Student: An arginine stands at the end of a strand in this site, just where the chain turns into a loop. It belongs to the nucleoid-associated protein YbaB from Pseudonocardiaceae.

The target sequence is: MATSLSALAARNNRADEGLLALRKDLAQRTVTARDRGDLVQVEVDSGGKVLAVSVNSTLVRKVDAKTLANAILQASTGAQRAAAELVAERRAYHLGK

The starting nanobody is: DVQLVESGGGLVQAGGSLGLSCAASGTKISILRAGWYRQAPGKQREMVATSFGIGNKSYADSAKGRFTISRDNAKNTVYLQMNSLKPEDTAVYYCNYVEELSDGVGIAYWGQGTQVTVSS

Here is the predicted structure of the unmutated complex.
């Protein structure tokens, strides 16, 4: 069934092109999030890998270590969740066509 | 499909000037925060300048008085004019554009970078 095999090959090529476009799109993006107190900002890549942690130098002098640790956790979790949401959105865009 | 292209880097003598540009396609920068960052070998990336809206600009202390960020929304491009350059300004310069979302989340697009080298 040459026509059936050609149709299957064309569908596979479109899926491969969509996955390549998705990876290219996501490679250019990072996501940041801040804790509720704007003490900490965490930046992650699309896969959730932490790339940078920034701390407000004025506010950090006014908090103890426990508060800082909680802010880092909150910002990290927020960034990683937002990155997962971004991936889902871009996957639907590139592969849902 | 969003793409960012930095240009304008190069080699310049101390005291000289360079203008960097970052052209975007696939999105409109008028609703985004634009930024210039730099990274020298062995150092962390640092902010140089940011711009959001019409008059909301911010500069690192090392850049104040010497560097100017500007944007041309019609050309979908952000610029960094660098004057009175010093050898310590040598770095790869990156632009980004950030969509600010609710709850303190930002989604950034980054360029690939352009090298600036300032000789003494």

How do they meet?

Tutor: Every structure and binding outcome here comes from a predictive model, not from measurement. Numbering runs sequentially along each chain, with no antibody scheme. Your arginine is R34. In the nanobody, G104, G106 and A108 of CDR3 and framework W110 pair through backbone hydrogen bonds with the target's R34, T32, T30 and Q28, respectively. Binder V105 and I107 rest on target helix residues A82 and L86, and binder R45 forms a salt bridge with target E43.

Student: What does G106A do in the binder?

Tutor: The glycine's backbone bonds twice to target T32. The substitution is predicted to be advantageous and becomes the best design so far. Alanine keeps the backbone pairing but loses the other bond, and binder W110 now packs against Q28. Being less flexible, alanine may steady the strand.

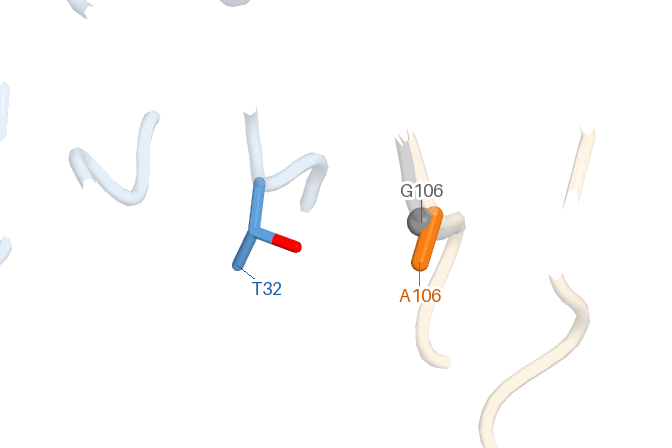
G106A beside target T32, with the old side chain gray, the new one orange and target residues blue. Dashes in these pictures mark polar contacts in a single prediction; the description keeps to bonds found in a majority of the models.

Student: And G104E, I107P, A108V and Y109P together?

Tutor: G104 and A108 pair with the target strand, I107 touches L86, and Y109 stacks and hydrogen-bonds with R29. This mutant is predicted to be severely damaging, and no reliable binding arrangement emerges. Prolines suit strands poorly, so they are suspects, though neither is isolated.

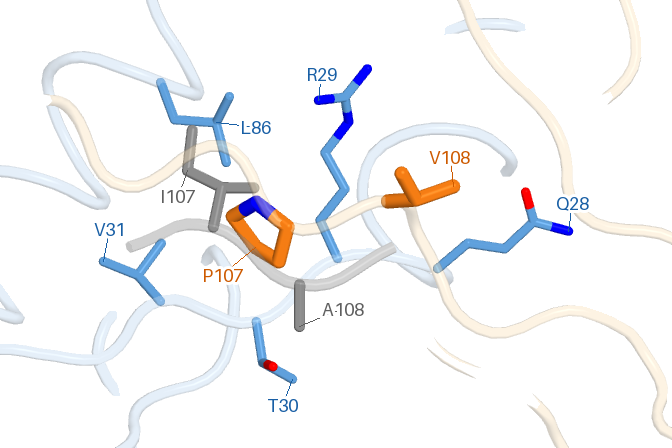
I107P and A108V overlaid on the earlier pose, with target Q28, R29, T30, V31 and L86.

Student: What about G104V, V105L, A106Y and Y109H?

Tutor: G104 and A106 pair with R34 and T32, V105 now only grazes V31 through A33 and A82, and Y109 holds R29. The set is expected to reduce affinity sharply. The model cannot place the binder convincingly; added bulk may crowd the strand, but that is a guess.

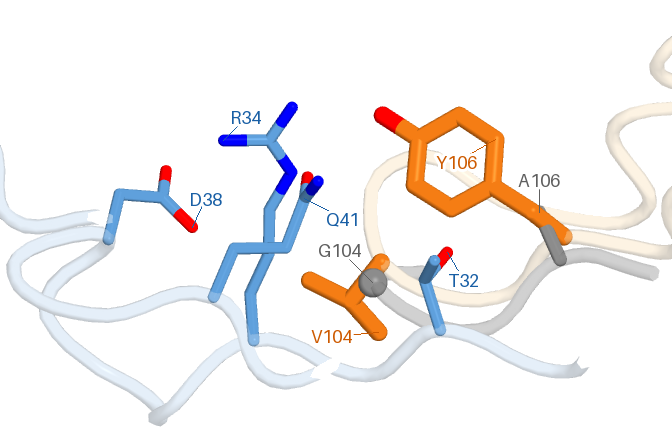
A106Y and G104V overlaid on the earlier pose, with target T32, R34, D38 and Q41.

Student: Suppose we take G104I, V105I, I107V and A108E.

Tutor: The old residues pair with R34, brush A82, touch L86 and pair with T30, respectively. The combination is predicted to be damaging. I104 packs on R34 and I105 on A33 and A82, but V107 trades L86 for R29, and W110 stops packing against Q28. E108 also sits near the target's similarly charged E43. Any of these last three effects might contribute.

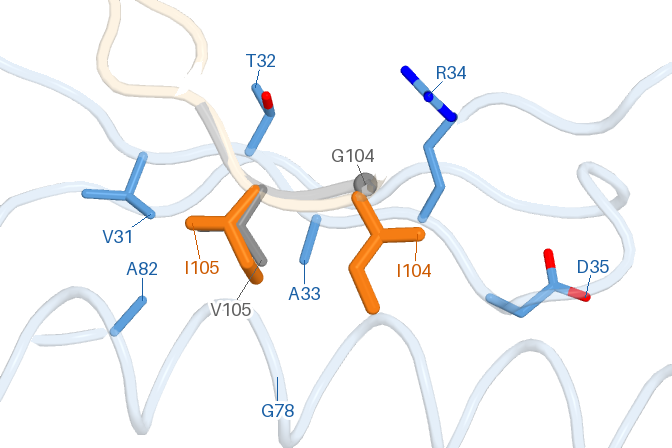
V105I and G104I with target V31 through D35, G78 and A82.

Student: How about G104R, I107V, A108E and Y109F?

Tutor: G104 and A108 supply backbone bonds, I107 meets L86, and Y109 meets R29. This mutant is predicted to be tolerated, with no gain. R104 forms a salt bridge with D38 but lies near positive R34. V107 touches both R29 and L86, while F109 packs on R29 without the hydrogen bond. E108 still neighbors E43, so that repulsion is apparently not decisive.

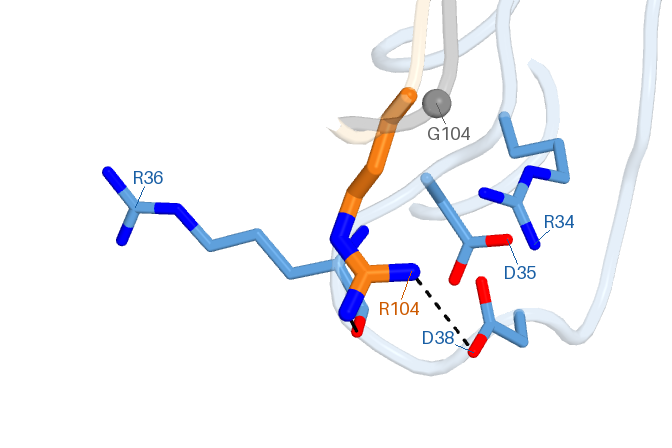
G104R with target R34, D35, R36 and D38.

Student: And I107L alone?

Tutor: The isoleucine leans on L86. Predicted affinity stays about level. Leucine touches V31 instead, and binder R45 regains its salt bridge with E43. One hydrophobic contact seems to replace another.

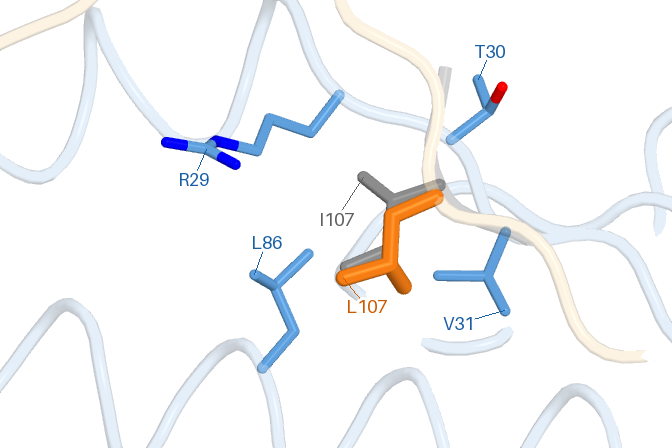
I107L with target R29, T30, V31 and L86.

Student: What happens with G104Y?

Tutor: Glycine offers only its backbone to R34. Tyrosine is predicted to be tolerated. It keeps that bond and lies across D35 and R36, and binder D103 gains a hydrogen bond to R34, without evident benefit.

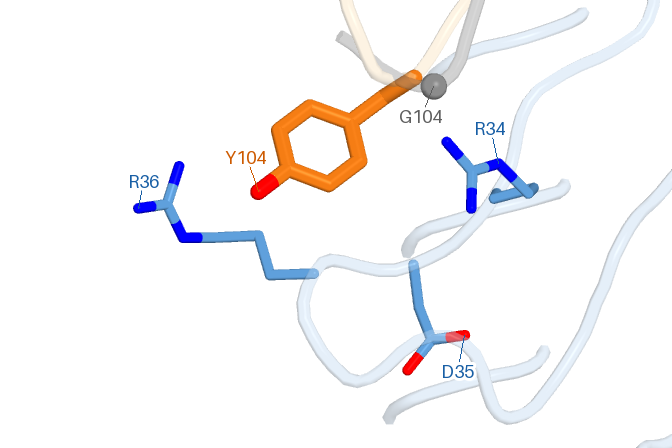
G104Y with target R34, D35 and R36.

Student: G104V?

Tutor: Starting from the same glycine and its bond to R34, little change in affinity is expected. Valine preserves the pairing and adds packing on R34, which seems to matter little.

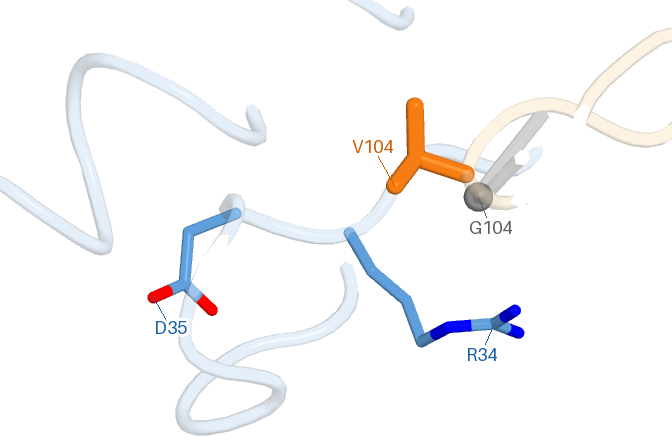
G104V with target R34 and D35.

Student: And the polar G104S?

Tutor: Again the glycine paired with R34 is replaced, and the prediction is neutral. Serine both pairs with and touches R34, so polarity appears acceptable here.

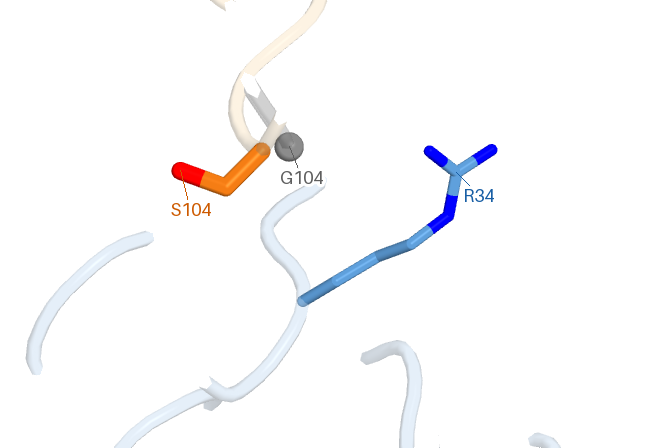
G104S beside target R34.

Student: What of G104A?

Tutor: Exchanging that backbone-bonded glycine for alanine is predicted to be tolerated too. The pairing stays, D103 bonds to R34, and W110 loses its packing on Q28. Position 104 seems to work mainly through its backbone. None of these single substitutions is kept.

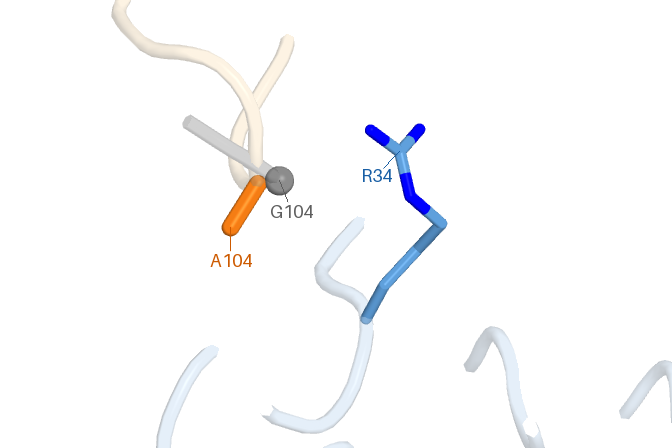
G104A beside target R34.

Student: Consider V105S, A106V, A108Q and Y109Q.

Tutor: V105 skims the target, A106 and A108 pair with T32 and T30, and Y109 grips R29. A large drop in affinity is expected. With no trustworthy model of the complex, contacts cannot explain it, though losing hydrophobic surface at 105 and 109 is plausible.

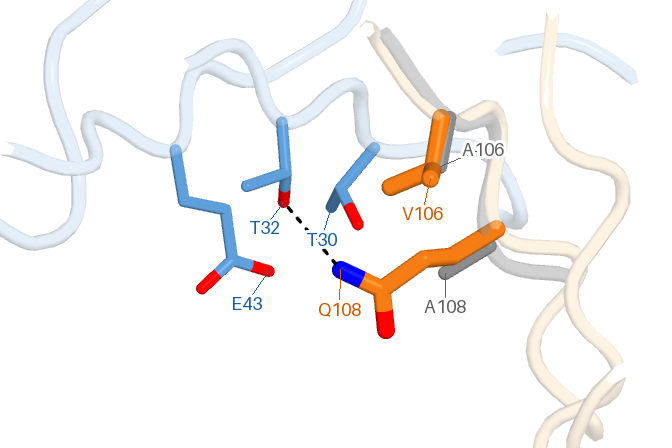
A108Q and A106V with target T30, T32 and E43.

Student: And E99K, G104Y, I107L and A108H?

Tutor: E99 has no stable target contact, G104 and A108 pair with the strand, and I107 touches L86. This mutant is expected to enhance affinity and becomes the best design so far. H108 keeps its pairing while packing on and hydrogen-bonding to T32. L107 touches R29 and L86, Y104 covers D35 and R36, and K99 stays unengaged. Binder V2 and D103 gain bonds to R29 and R34, while Y109 loses its bond to R29. G104Y and I107L were each neutral alone, making histidine an attractive explanation, but K99 or the combination could be responsible.

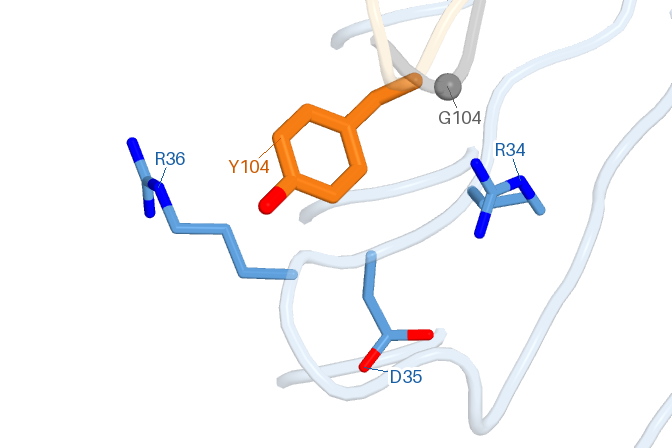
G104Y with target R34, D35 and R36.

Student: From there, what about Y104H, V105S, A106S and H108T?

Tutor: Y104 covers D35 and R36, V105 makes glancing contacts, A106 pairs with T32, and H108 engages its side chain. The predictions class this set as damaging. Backbone pairing survives and S105 touches A33, but H104 loses D35 and T108 loses T32. Reduced side-chain contact may be the cost.

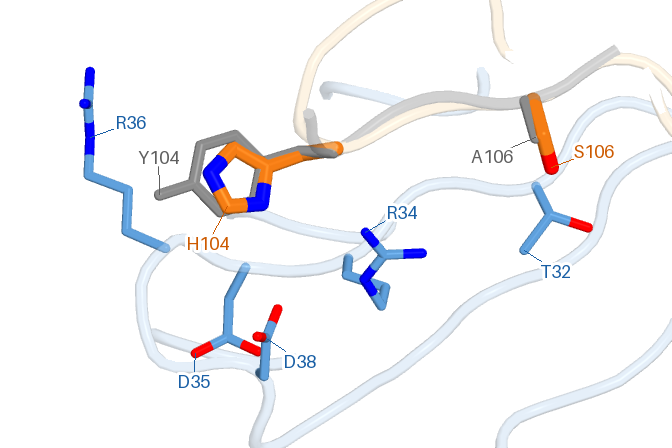
Y104H and A106S with target T32, R34, D35, R36 and D38.

Student: And L107F?

Tutor: Leucine packs against R29 and L86. The substitution is expected to reduce affinity. Phenylalanine reaches V31, A82 and L86 but leaves R29, and V2 loses its bond there. The ring may be too bulky to sit as leucine does.

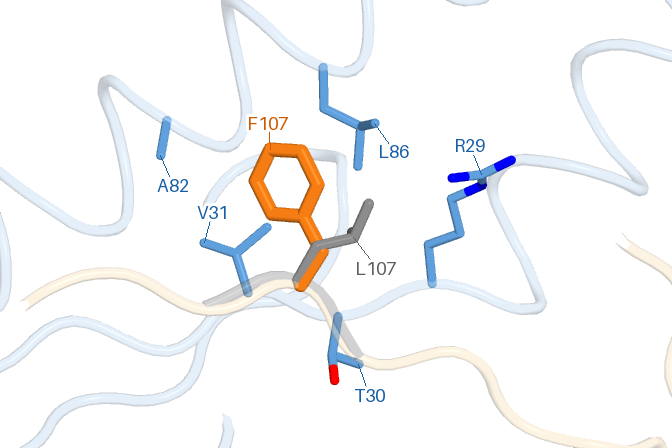
L107F with target R29, T30, V31, A82 and L86.

Student: How does A106S fare by itself?

Tutor: Alanine pairs with T32, and serine is predicted to be tolerated. It keeps the same bond, so it probably does not explain the decline of the earlier mutant containing it.

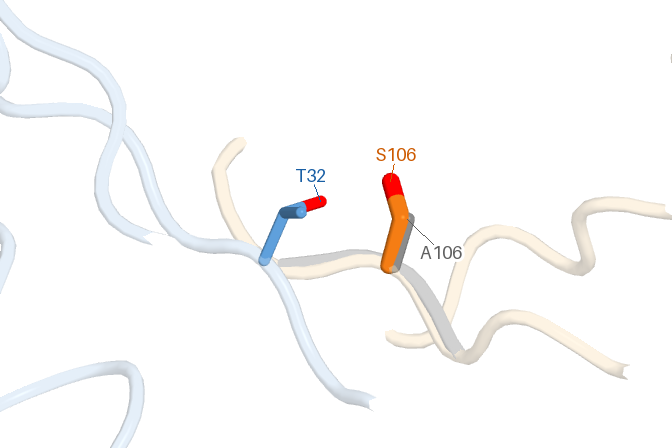
A106S beside target T32.

Student: What about D103N, A106V, H108Y and Y109V?

Tutor: D103 bonds to R34, A106 and H108 engage T32, and Y109 lies on R29. Affinity is expected to remain similar. N103, V106 and V109 keep those contacts. Y108 still packs on T32 without hydrogen-bonding to it, and V2 lets go of R29. Those two bonds therefore look dispensable here.

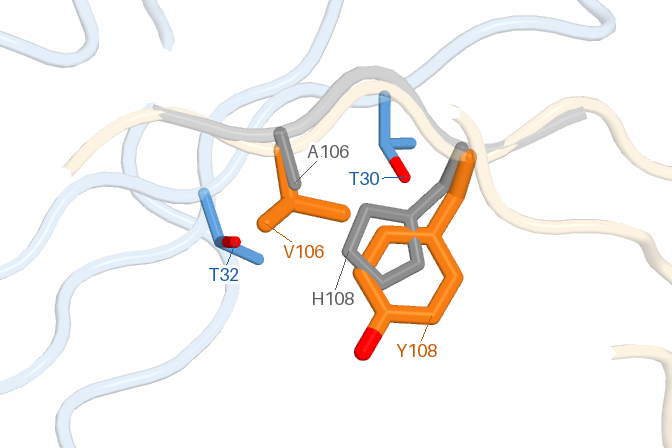
H108Y and A106V with target T30 and T32.

Student: And S102T?

Tutor: This CDR3 serine has no lasting target contact. The substitution is predicted to be neutral, probably because threonine has none either.

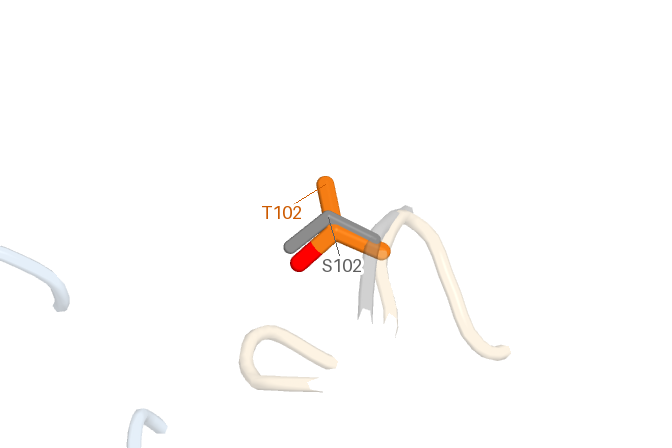
S102T, with no target residue near enough to draw.

Student: What does R33S in the binder's CDR1 do?

Tutor: That arginine does not steadily touch the target. Its replacement is predicted to be tolerated. Serine also stays unengaged, suggesting the position contributes little.

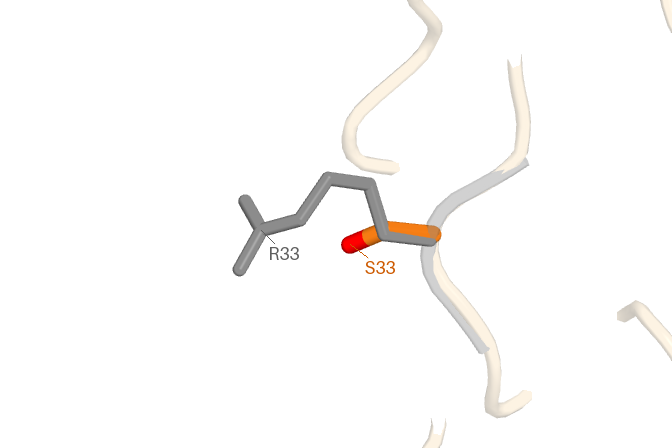
R33S, with no target residue close enough to show.

Student: Which design is best overall?

Tutor: The one carrying G106A plus E99K, G104Y, I107L and A108H. It is predicted to bind far better than the start, with a confidently modelled interface.

Its sequence is: DVQLVESGGGLVQAGGSLGLSCAASGTKISILRAGWYRQAPGKQREMVATSFGIGNKSYADSAKGRFTISRDNAKNTVYLQMNSLKPEDTAVYYCNYVKELSDYVALHYWGQGTQVTVSS

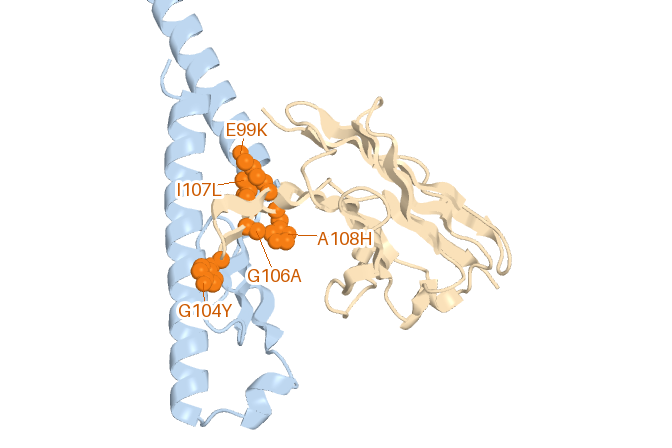
The final complex, with the target pale blue, the binder pale orange and side chains that differ from the start as orange spheres.

Student: So what does this target want?

Tutor: The predictions favor a binder strand whose positions 104, 106, 108 and 110 pair with target R34, T32, T30 and Q28. Position 104 accepts varied side chains. At 106, alanine is preferred to glycine, and serine also fits. Position 107 suits an aliphatic residue near L86, 108 seems to suit a ring against T32, and 109 a side chain that packs on R29. W110 rests on Q28 and T30, while binder D1 meets the helix at R90 and Y93.

They argue against phenylalanine at 107 and, less certainly, prolines in the strand or tyrosine at 106. Valine at 105 is the cautious choice: every mutant replacing it is predicted to bind worse, although it never changes alone.